Fitting a minibinder to an ABM domain

How do you hold a surface that is part grease and part charge? On this ABM domain-containing protein from Rotaria sp. Silwood1, aromatic and aliphatic side chains lie among lysines, an arginine, an aspartate and exposed strand backbone. A binder has to cover the oily parts without stranding polar groups. All structures and binding effects here are computed predictions; none comes from a laboratory measurement.

The target: MENILFAPLSFSIECVKDMSSDPNNDTVFIIGFSLPKHKIDEFPQDWFKATPYMSSCMGYKRATVYKVLDENAIFSFFNIAVWSSLDSWKQAIATEESKQAHAHQGYVDRTPFIGKQVN

The starting binder, 70 residues in three helices, and our first lead: SQAAVARMELAYAKEHDLTPAQADAIRVSIAFLEEILAGDGYFSEKERESMREAIPVYQEVLEIYDRRQQ

The predicted pose of the binder on its target:
């Protein structure tokens, strides 16, 4: 529990060492969500309010939200999203519509990471 | 928060030698945060402040790594 050895993206990069490189141009965005414990049951509903907008954006491919099972972890949820590029993701999040789509998440502290698929 | 993650990475780097791939991941993280901070939208000011706080911590990780390569 005290040992959160693989919270950063370092894990993904080390896997590339063992598996040979395979070029993949897709960009993976990982967001860790920290939130008050009393909001855990509400969070999926509030997060998924943004899906209709984000899934309609140029470059969006897919996303999956995972609940962290360790109650003592610094993140309660992760979202793992695949976009065609960093630019497509930046364009999608910069709009007023994105701001409105994410308005229900004011209680969430979001920690973003960027990555590449390694297999 | 991003600052919390960066502090955990620093604690790890003080006790363990990072691989070159792990150091590259830190460089990627810094570049990504700089891209976010250069733009607007999505992230709150509190989240942005955490990112600003994290960057020098990640840079300290790289300083430790660089010294150990000598």
């Amino acid at each position: 529990m005290e040992n959160i050895l693989f919270a950063p993206l370092s894990f993904s990069i080390e896997c590339v060492k063992d598996m040979s490189s395979d070029p993949n141009n897709d960009t993976v965005f990982i967001i860790g969500f920290s939130l008050p414990k009393h909001k855990i049951d509400e969070f999926p509903q509030d997060w998924f309010k943004a899906t209709p907008y984000m899934s309609s954006c140029m470059g969006y491919k897919r996303a999956t939200v995972y609940k962290v099972l360790d109650e003592n972890a610094i993140f309660s949820f992760f979202n793992i999203a695949v976009w065609s590029s960093l630019d497509s993701w930046k364009q999608a999040i910069a709009t007023e519509e994105s701001k409105q789509a994410h308005a229900h998440q004011g209680y969430v502290d979001r920690t973003p990471f960027i990555g590449k698929q390694v297999n | 928060s991003q600052a919390a993650v960066a502090r955990m990475e620093l604690a790890y780097a003080k006790e363990h030698d990072l691989t070159p791939a792990q150091a590259d991941a830190i460089r990627v993280s810094i570049a990504f945060l700089e891209e976010i901070l250069a733009g607007d939208g999505y992230f709150s000011e509190k989240e942005r402040e955490s990112m600003r706080e994290a960057i020098p911590v990640y840079q300290e990780v790289l300083e430790i790594y660089d010294r150990r390569q000598q």

Round 1. Mutating valine 5 to tyrosine and aspartate 40 to glutamate is predicted to help binding. In the first helix, Val5 rests on the target's Phe75 and Phe113. The larger tyrosine also reaches target Leu9 and Ile74 and hydrogen-bonds to the Leu9 backbone, while loop position 40 only grazes the target either way. The ring is the likelier contributor, but the mutations are not separated. Both enter the current lead.

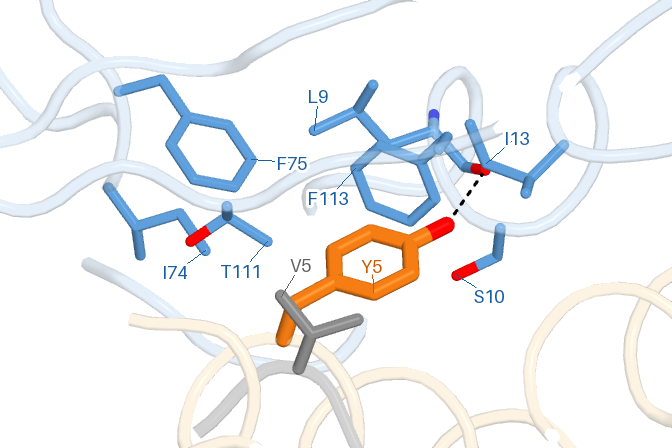
Valine 5 to tyrosine, with the old side chain gray, the new one orange, and target residues including Leu9, Ile74, Phe75 and Phe113 blue. Throughout, dashed lines are the polar contacts of just the one model drawn; the text follows the consensus of the predictions, so the two can differ.

Round 2. The glutamate 47 to alanine variant is modelled as a much weaker binder. From the third helix, Glu47 forms a salt bridge with target Arg110 and a hydrogen bond to its backbone. Alanine can make neither, and the binder shifts. Those bonds apparently outweigh any repulsion from nearby target Asp109.

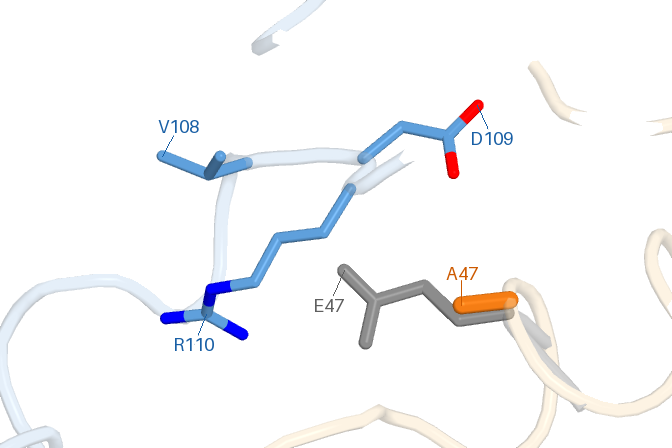
Glutamate 47 to alanine, beside target Asp109 and Arg110.

Round 3. The tyrosine 58 to glutamine mutant looks like a step backward in predicted binding. Tyr58, in the third helix, only brushes target Phe113, and glutamine makes no lasting contact. So small a change explains little; perhaps the ring supports the binder's own fold.

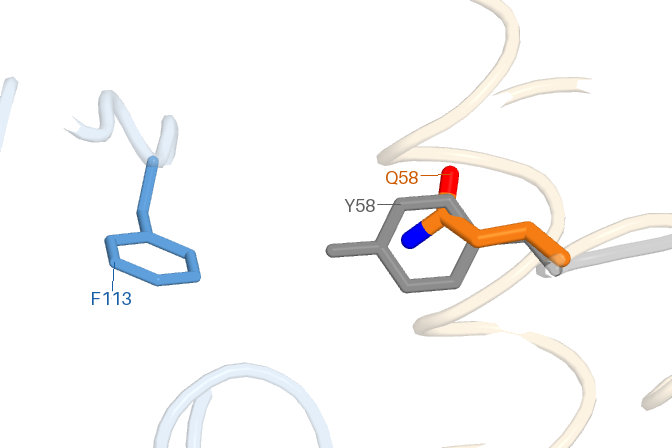
Tyrosine 58 to glutamine, near target Phe113.

Round 4. With tyrosine 5 changed to lysine, predicted affinity is far lower than the current lead's. Lysine lies against target Thr111 and Phe113 but gives up Leu9, Ile74 and Phe75. A flexible, charged chain seems a poor substitute for a broad ring on this oily patch.

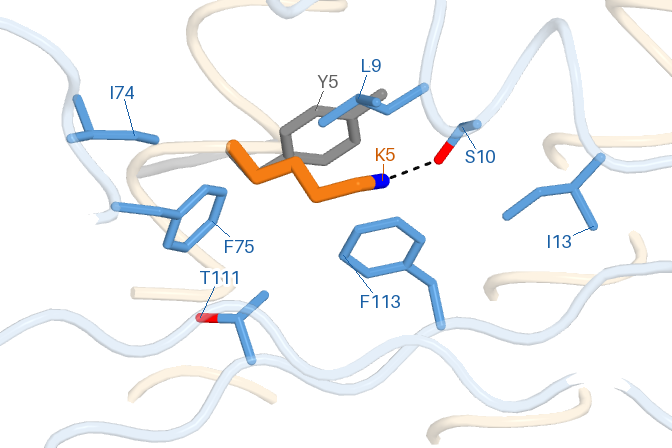
Tyrosine 5 to lysine, with target Leu9, Ile74, Phe75, Thr111 and Phe113.

Round 5. The computed outcome of alanine 25 to valine plus valine 28 to isoleucine is a loss of binding. Both sit in the second helix. Position 25 trades target Glu14 for Ser10, and position 28 still just skims target Ile114. The added bulk buys little packing, though neither mutation can be blamed alone.

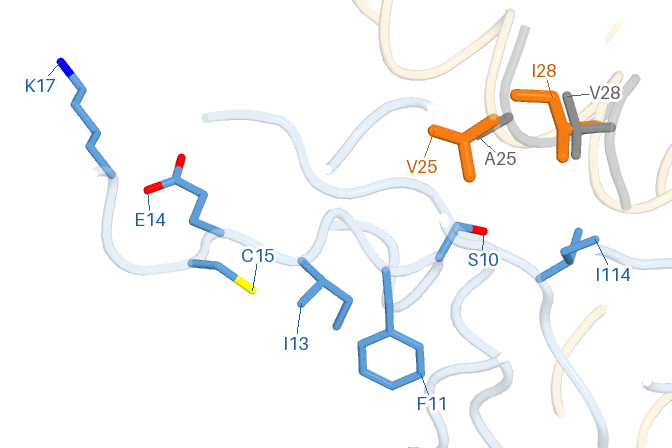
Alanine 25 to valine and valine 28 to isoleucine, with target Ser10, Glu14 and Ile114.

Round 6. Serine 1 to methionine seems to hurt binding in the model. The terminal serine hardly engages the target, whereas methionine lies against target Ser34, Ile74 and Asp109 and makes a backbone hydrogen bond to Asp109. Binder Tyr12 leaves target Phe11, but the contacts offer no clear explanation.

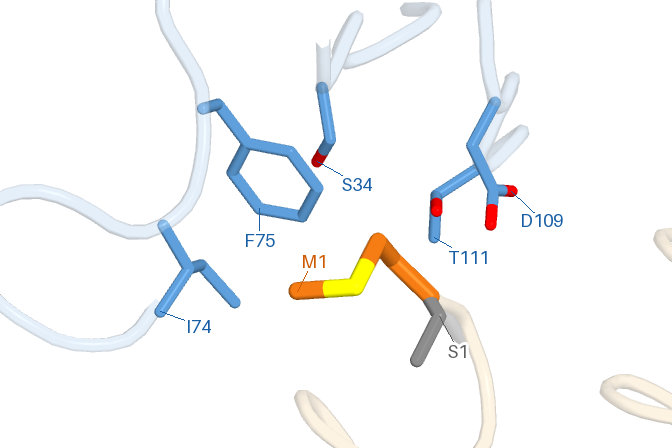
Serine 1 to methionine, with target Ser34, Ile74 and Asp109.

Round 7. Modelled with the target, the serine 44 to aspartate variant is seemingly a weaker binder. This loop position only grazes target Arg110, and the new charge forms no salt bridge with it. The cause is unclear, although another acid near binder Glu47 might be unwelcome.

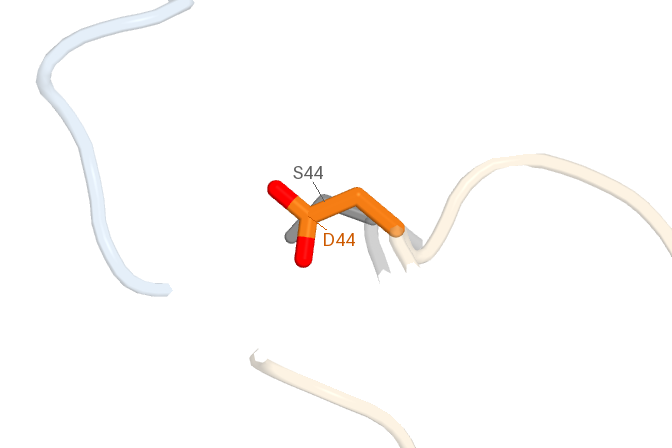
Serine 44 to aspartate, with no target residue close enough to show.

Round 8. Honestly, the serine 1 to lysine mutant looks like a setback for predicted binding. It touches target Ser34 and makes backbone hydrogen bonds to Asp109 and Thr111, but binder Tyr5 loses target Ile74, and contacts with target Phe11 disappear. Neither long side chain tried at the terminus pays off.

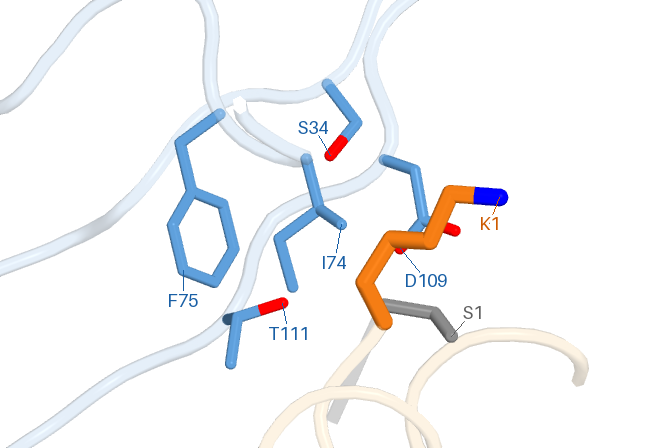
Serine 1 to lysine, with target Ser34, Ile74, Asp109 and Thr111.

Round 9. For glycine 41 to threonine, computed affinity is higher than the current lead's. Where glycine scarcely meets the target, threonine rests against target Ile93. Its neighbours Glu40 and Tyr42 now reach target Lys99, the glutamate through a salt bridge, so the branched residue may steady the loop. Contacts with target Phe11 vanish here too, suggesting they are dispensable. Thr41 joins the lead.

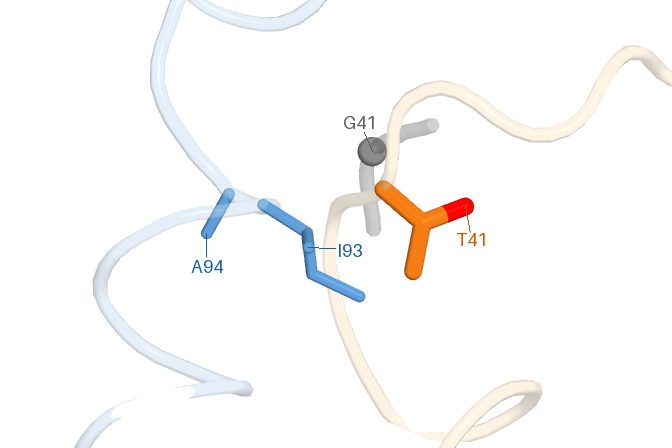
Glycine 41 to threonine, beside target Ile93 and Ala94.

Round 10. The predicted outcome of phenylalanine 32 to tyrosine is a large loss of binding. From the second helix, Phe32 nestles among the target's Phe29, Leu86, Trp89, Pro112, Phe113 and Ile114. Tyrosine keeps only Pro112 and Ile114, and binder Ile36 loses its hold too. The pocket probably has neither room nor a partner for a hydroxyl.

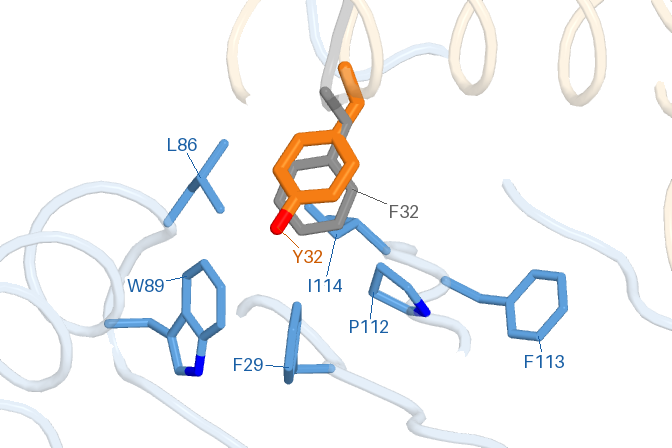
Phenylalanine 32 to tyrosine, with target Phe29, Leu86, Trp89, Pro112, Phe113 and Ile114.

Round 11. Glutamate 40 to methionine is expected to hurt binding. Methionine abandons target Ala94 and the Lys99 salt bridge to lie against Trp89, Lys90 and Ile93. Meanwhile binder Phe32, Ile36 and Thr41 each lose some packing, so the new greasy contact seems to come at their expense.

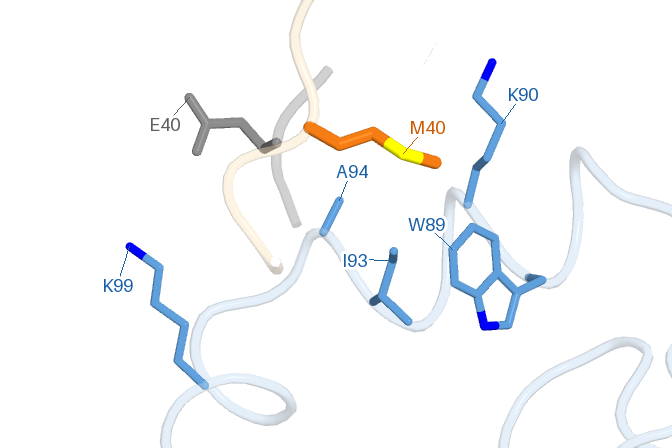
Glutamate 40 to methionine, with target Trp89, Lys90, Ile93, Ala94 and Lys99.

Round 12. The phenylalanine 32 to methionine variant is modelled as a far weaker binder. It retains target Pro112, Phe113 and Ile114 but misses Phe29, Leu86 and Trp89. The binder moves, and Glu40 loses its salt bridge. Together with the tyrosine result, this suggests the pocket needs both phenylalanine's shape and its nonpolar character.

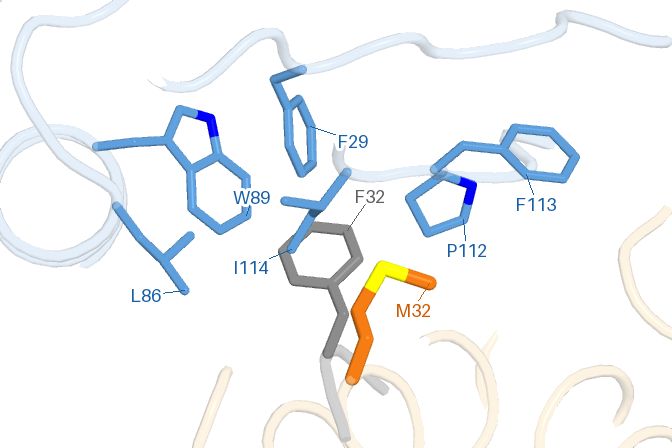
Phenylalanine 32 to methionine, with target Phe29, Leu86, Trp89 and Pro112.

Round 13. The tyrosine 42 to asparagine mutant looks like an improvement in predicted binding. Both residues make backbone hydrogen bonds to target Ile93 and Arg110. Where the ring leans on target His102 and Arg110, the small amide hydrogen-bonds to them, and it also touches Ser98. This polar corner seems to prefer bonding to bulk. The current lead takes Asn42.

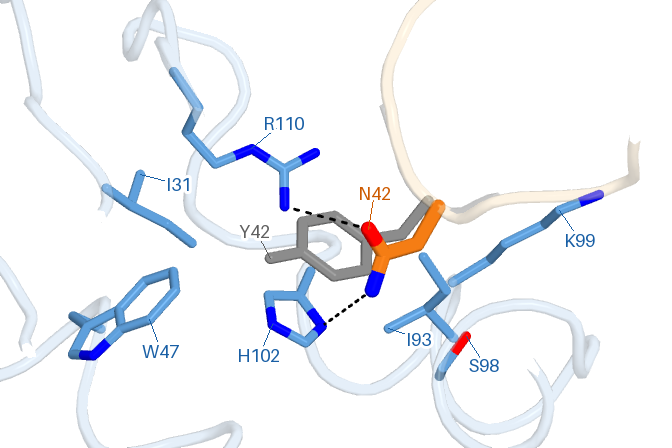
Tyrosine 42 to asparagine, with target Ile93, Ser98, Lys99, His102 and Arg110.

Round 14. With glutamine 2 changed to histidine and methionine 8 to valine, predicted affinity is lower. In the first helix, histidine adds packing on target Pro112 and Phe113 but drops glutamine's hydrogen bond to the Pro112 backbone. The shorter valine almost loses touch with target Ile74. Either could be responsible.

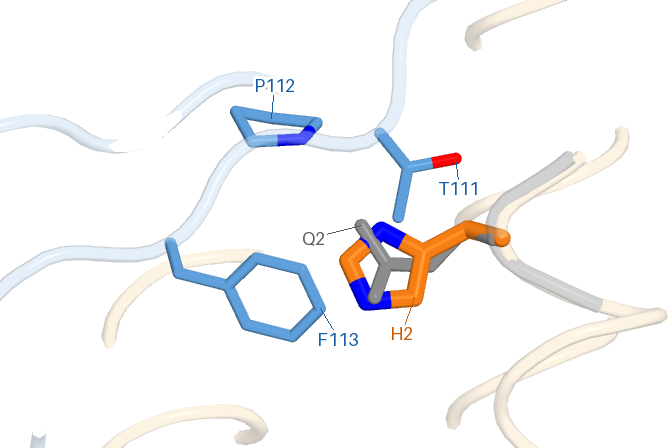
Glutamine 2 to histidine, with the old binder laid onto the new pose, near target Thr111, Pro112 and Phe113.

Round 15. The computed outcome of alanine 25 to serine is no real change in binding. Neither residue holds a steady contact with the target in this lead, so the hydroxyl presumably has little to gain or disturb. Alanine stays.

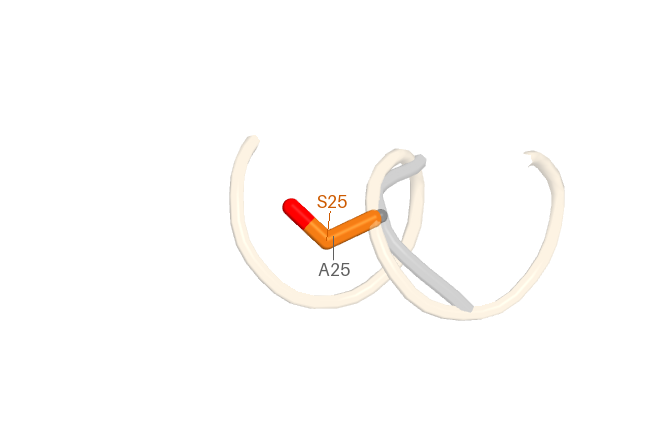
Alanine 25 to serine, with no target residue near enough to draw.

Round 16. Glutamate 40 to alanine with methionine 51 to valine is predicted to hurt binding badly. The model cannot place this variant reliably, so its contacts are unknown. In the lead, Glu40 pairs with target Lys99 and Met51 reaches from the third helix to target Pro112. Shortening either could plausibly cost its contact.

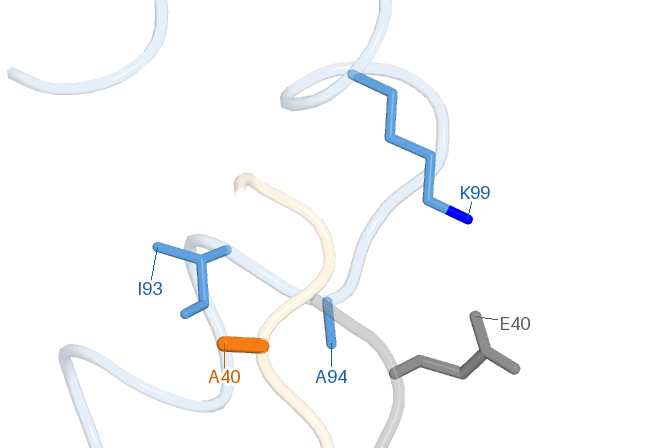
Glutamate 40 to alanine, laid onto the earlier design's pose, near target Ile93, Ala94 and Lys99.

Round 17. The modelled phenylalanine 43 to aspartate variant is seemingly a much weaker binder. The loop's Phe43 sits against target Trp89, Arg110 and Pro112. Aspartate merely brushes Arg110, and binder Asn42 loses a hydrogen bond to that arginine. Opposite charge apparently cannot replace the ring's packing.

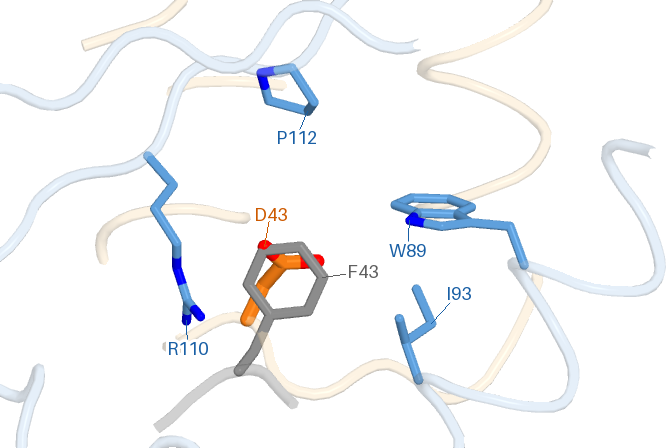
Phenylalanine 43 to aspartate, with target Trp89, Arg110 and Pro112.

Round 18. The double mutant, isoleucine 36 to glutamate and glutamate 47 to aspartate, looks like a big step backward in the predictions, with no trustworthy pose to inspect. Charge replaces a second-helix side chain that covers target Trp89 and Pro112, and the shorter acid may fall short of target Arg110. Their effects cannot be untangled.

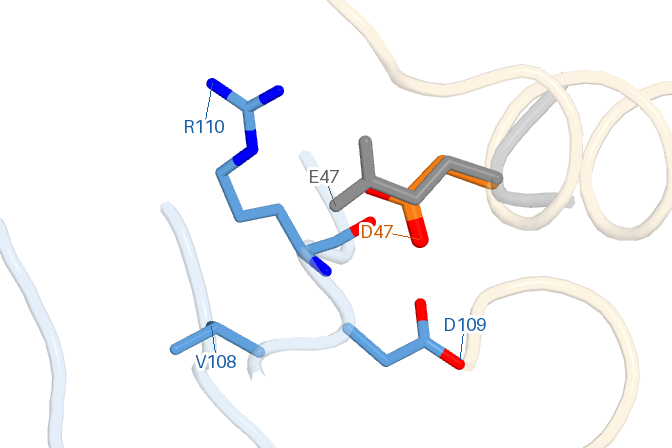
Glutamate 47 to aspartate, laid onto the earlier design's pose, beside target Asp109 and Arg110.

Round 19. For phenylalanine 43 to tyrosine, expected affinity is similar to the current lead's. The ring keeps target Trp89, Arg110 and Pro112, though binder Asn42 stops packing against target Ile93. Unlike position 32, this spot appears to tolerate a hydroxyl. Phenylalanine stays.

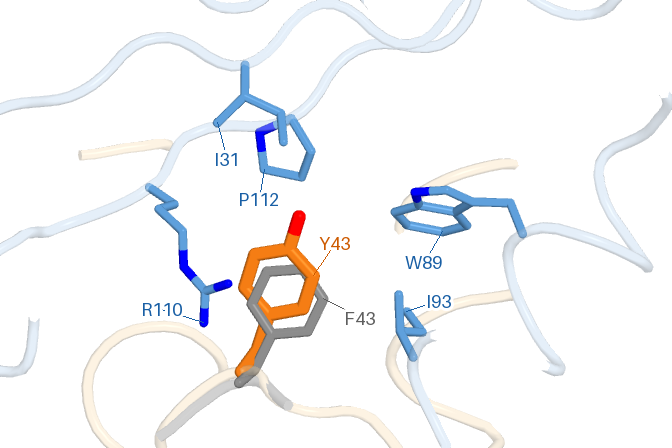
Phenylalanine 43 to tyrosine, with target Trp89, Ile93, Arg110 and Pro112.

The best design comes from round 13 and carries Tyr5, Glu40, Thr41 and Asn42. Its interface is confidently modelled, and it is predicted to bind far better than the start.

Its sequence: SQAAYARMELAYAKEHDLTPAQADAIRVSIAFLEEILAGETNFSEKERESMREAIPVYQEVLEIYDRRQQ

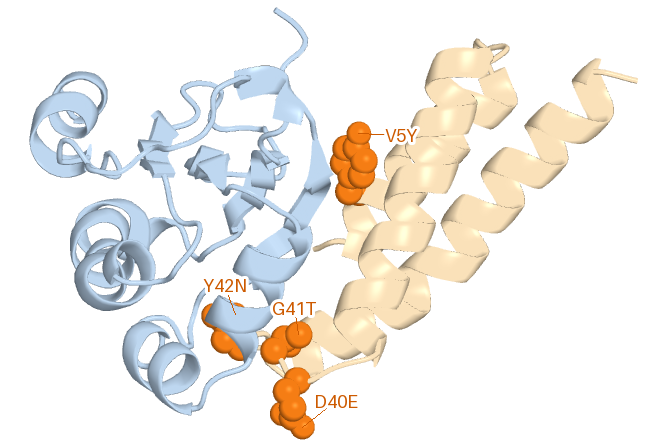
The final complex, target pale blue and binder pale orange, with side chains that differ from the start as orange spheres.

So what does this target want? The predictions favor phenylalanine at binder position 32, in the pocket by target Phe29, Leu86 and Trp89, with aromatic rings at 5, over target Ile74, Phe75 and Phe113, and at 43, against target Trp89 and Pro112. Binder Met8, Ile36 and Met51 add nonpolar cover, though they are only tested in paired mutations.

Around that core, the predictions favor well-placed polar groups: Glu47 for target Arg110, Glu40 for target Lys99, and Asn42 for target His102 and Arg110, with Thr41 resting on target Ile93. They argue against charge in place of the rings at 5 and 43, tyrosine or methionine at 32, removing the acid at 40 or 47, and long side chains at position 1.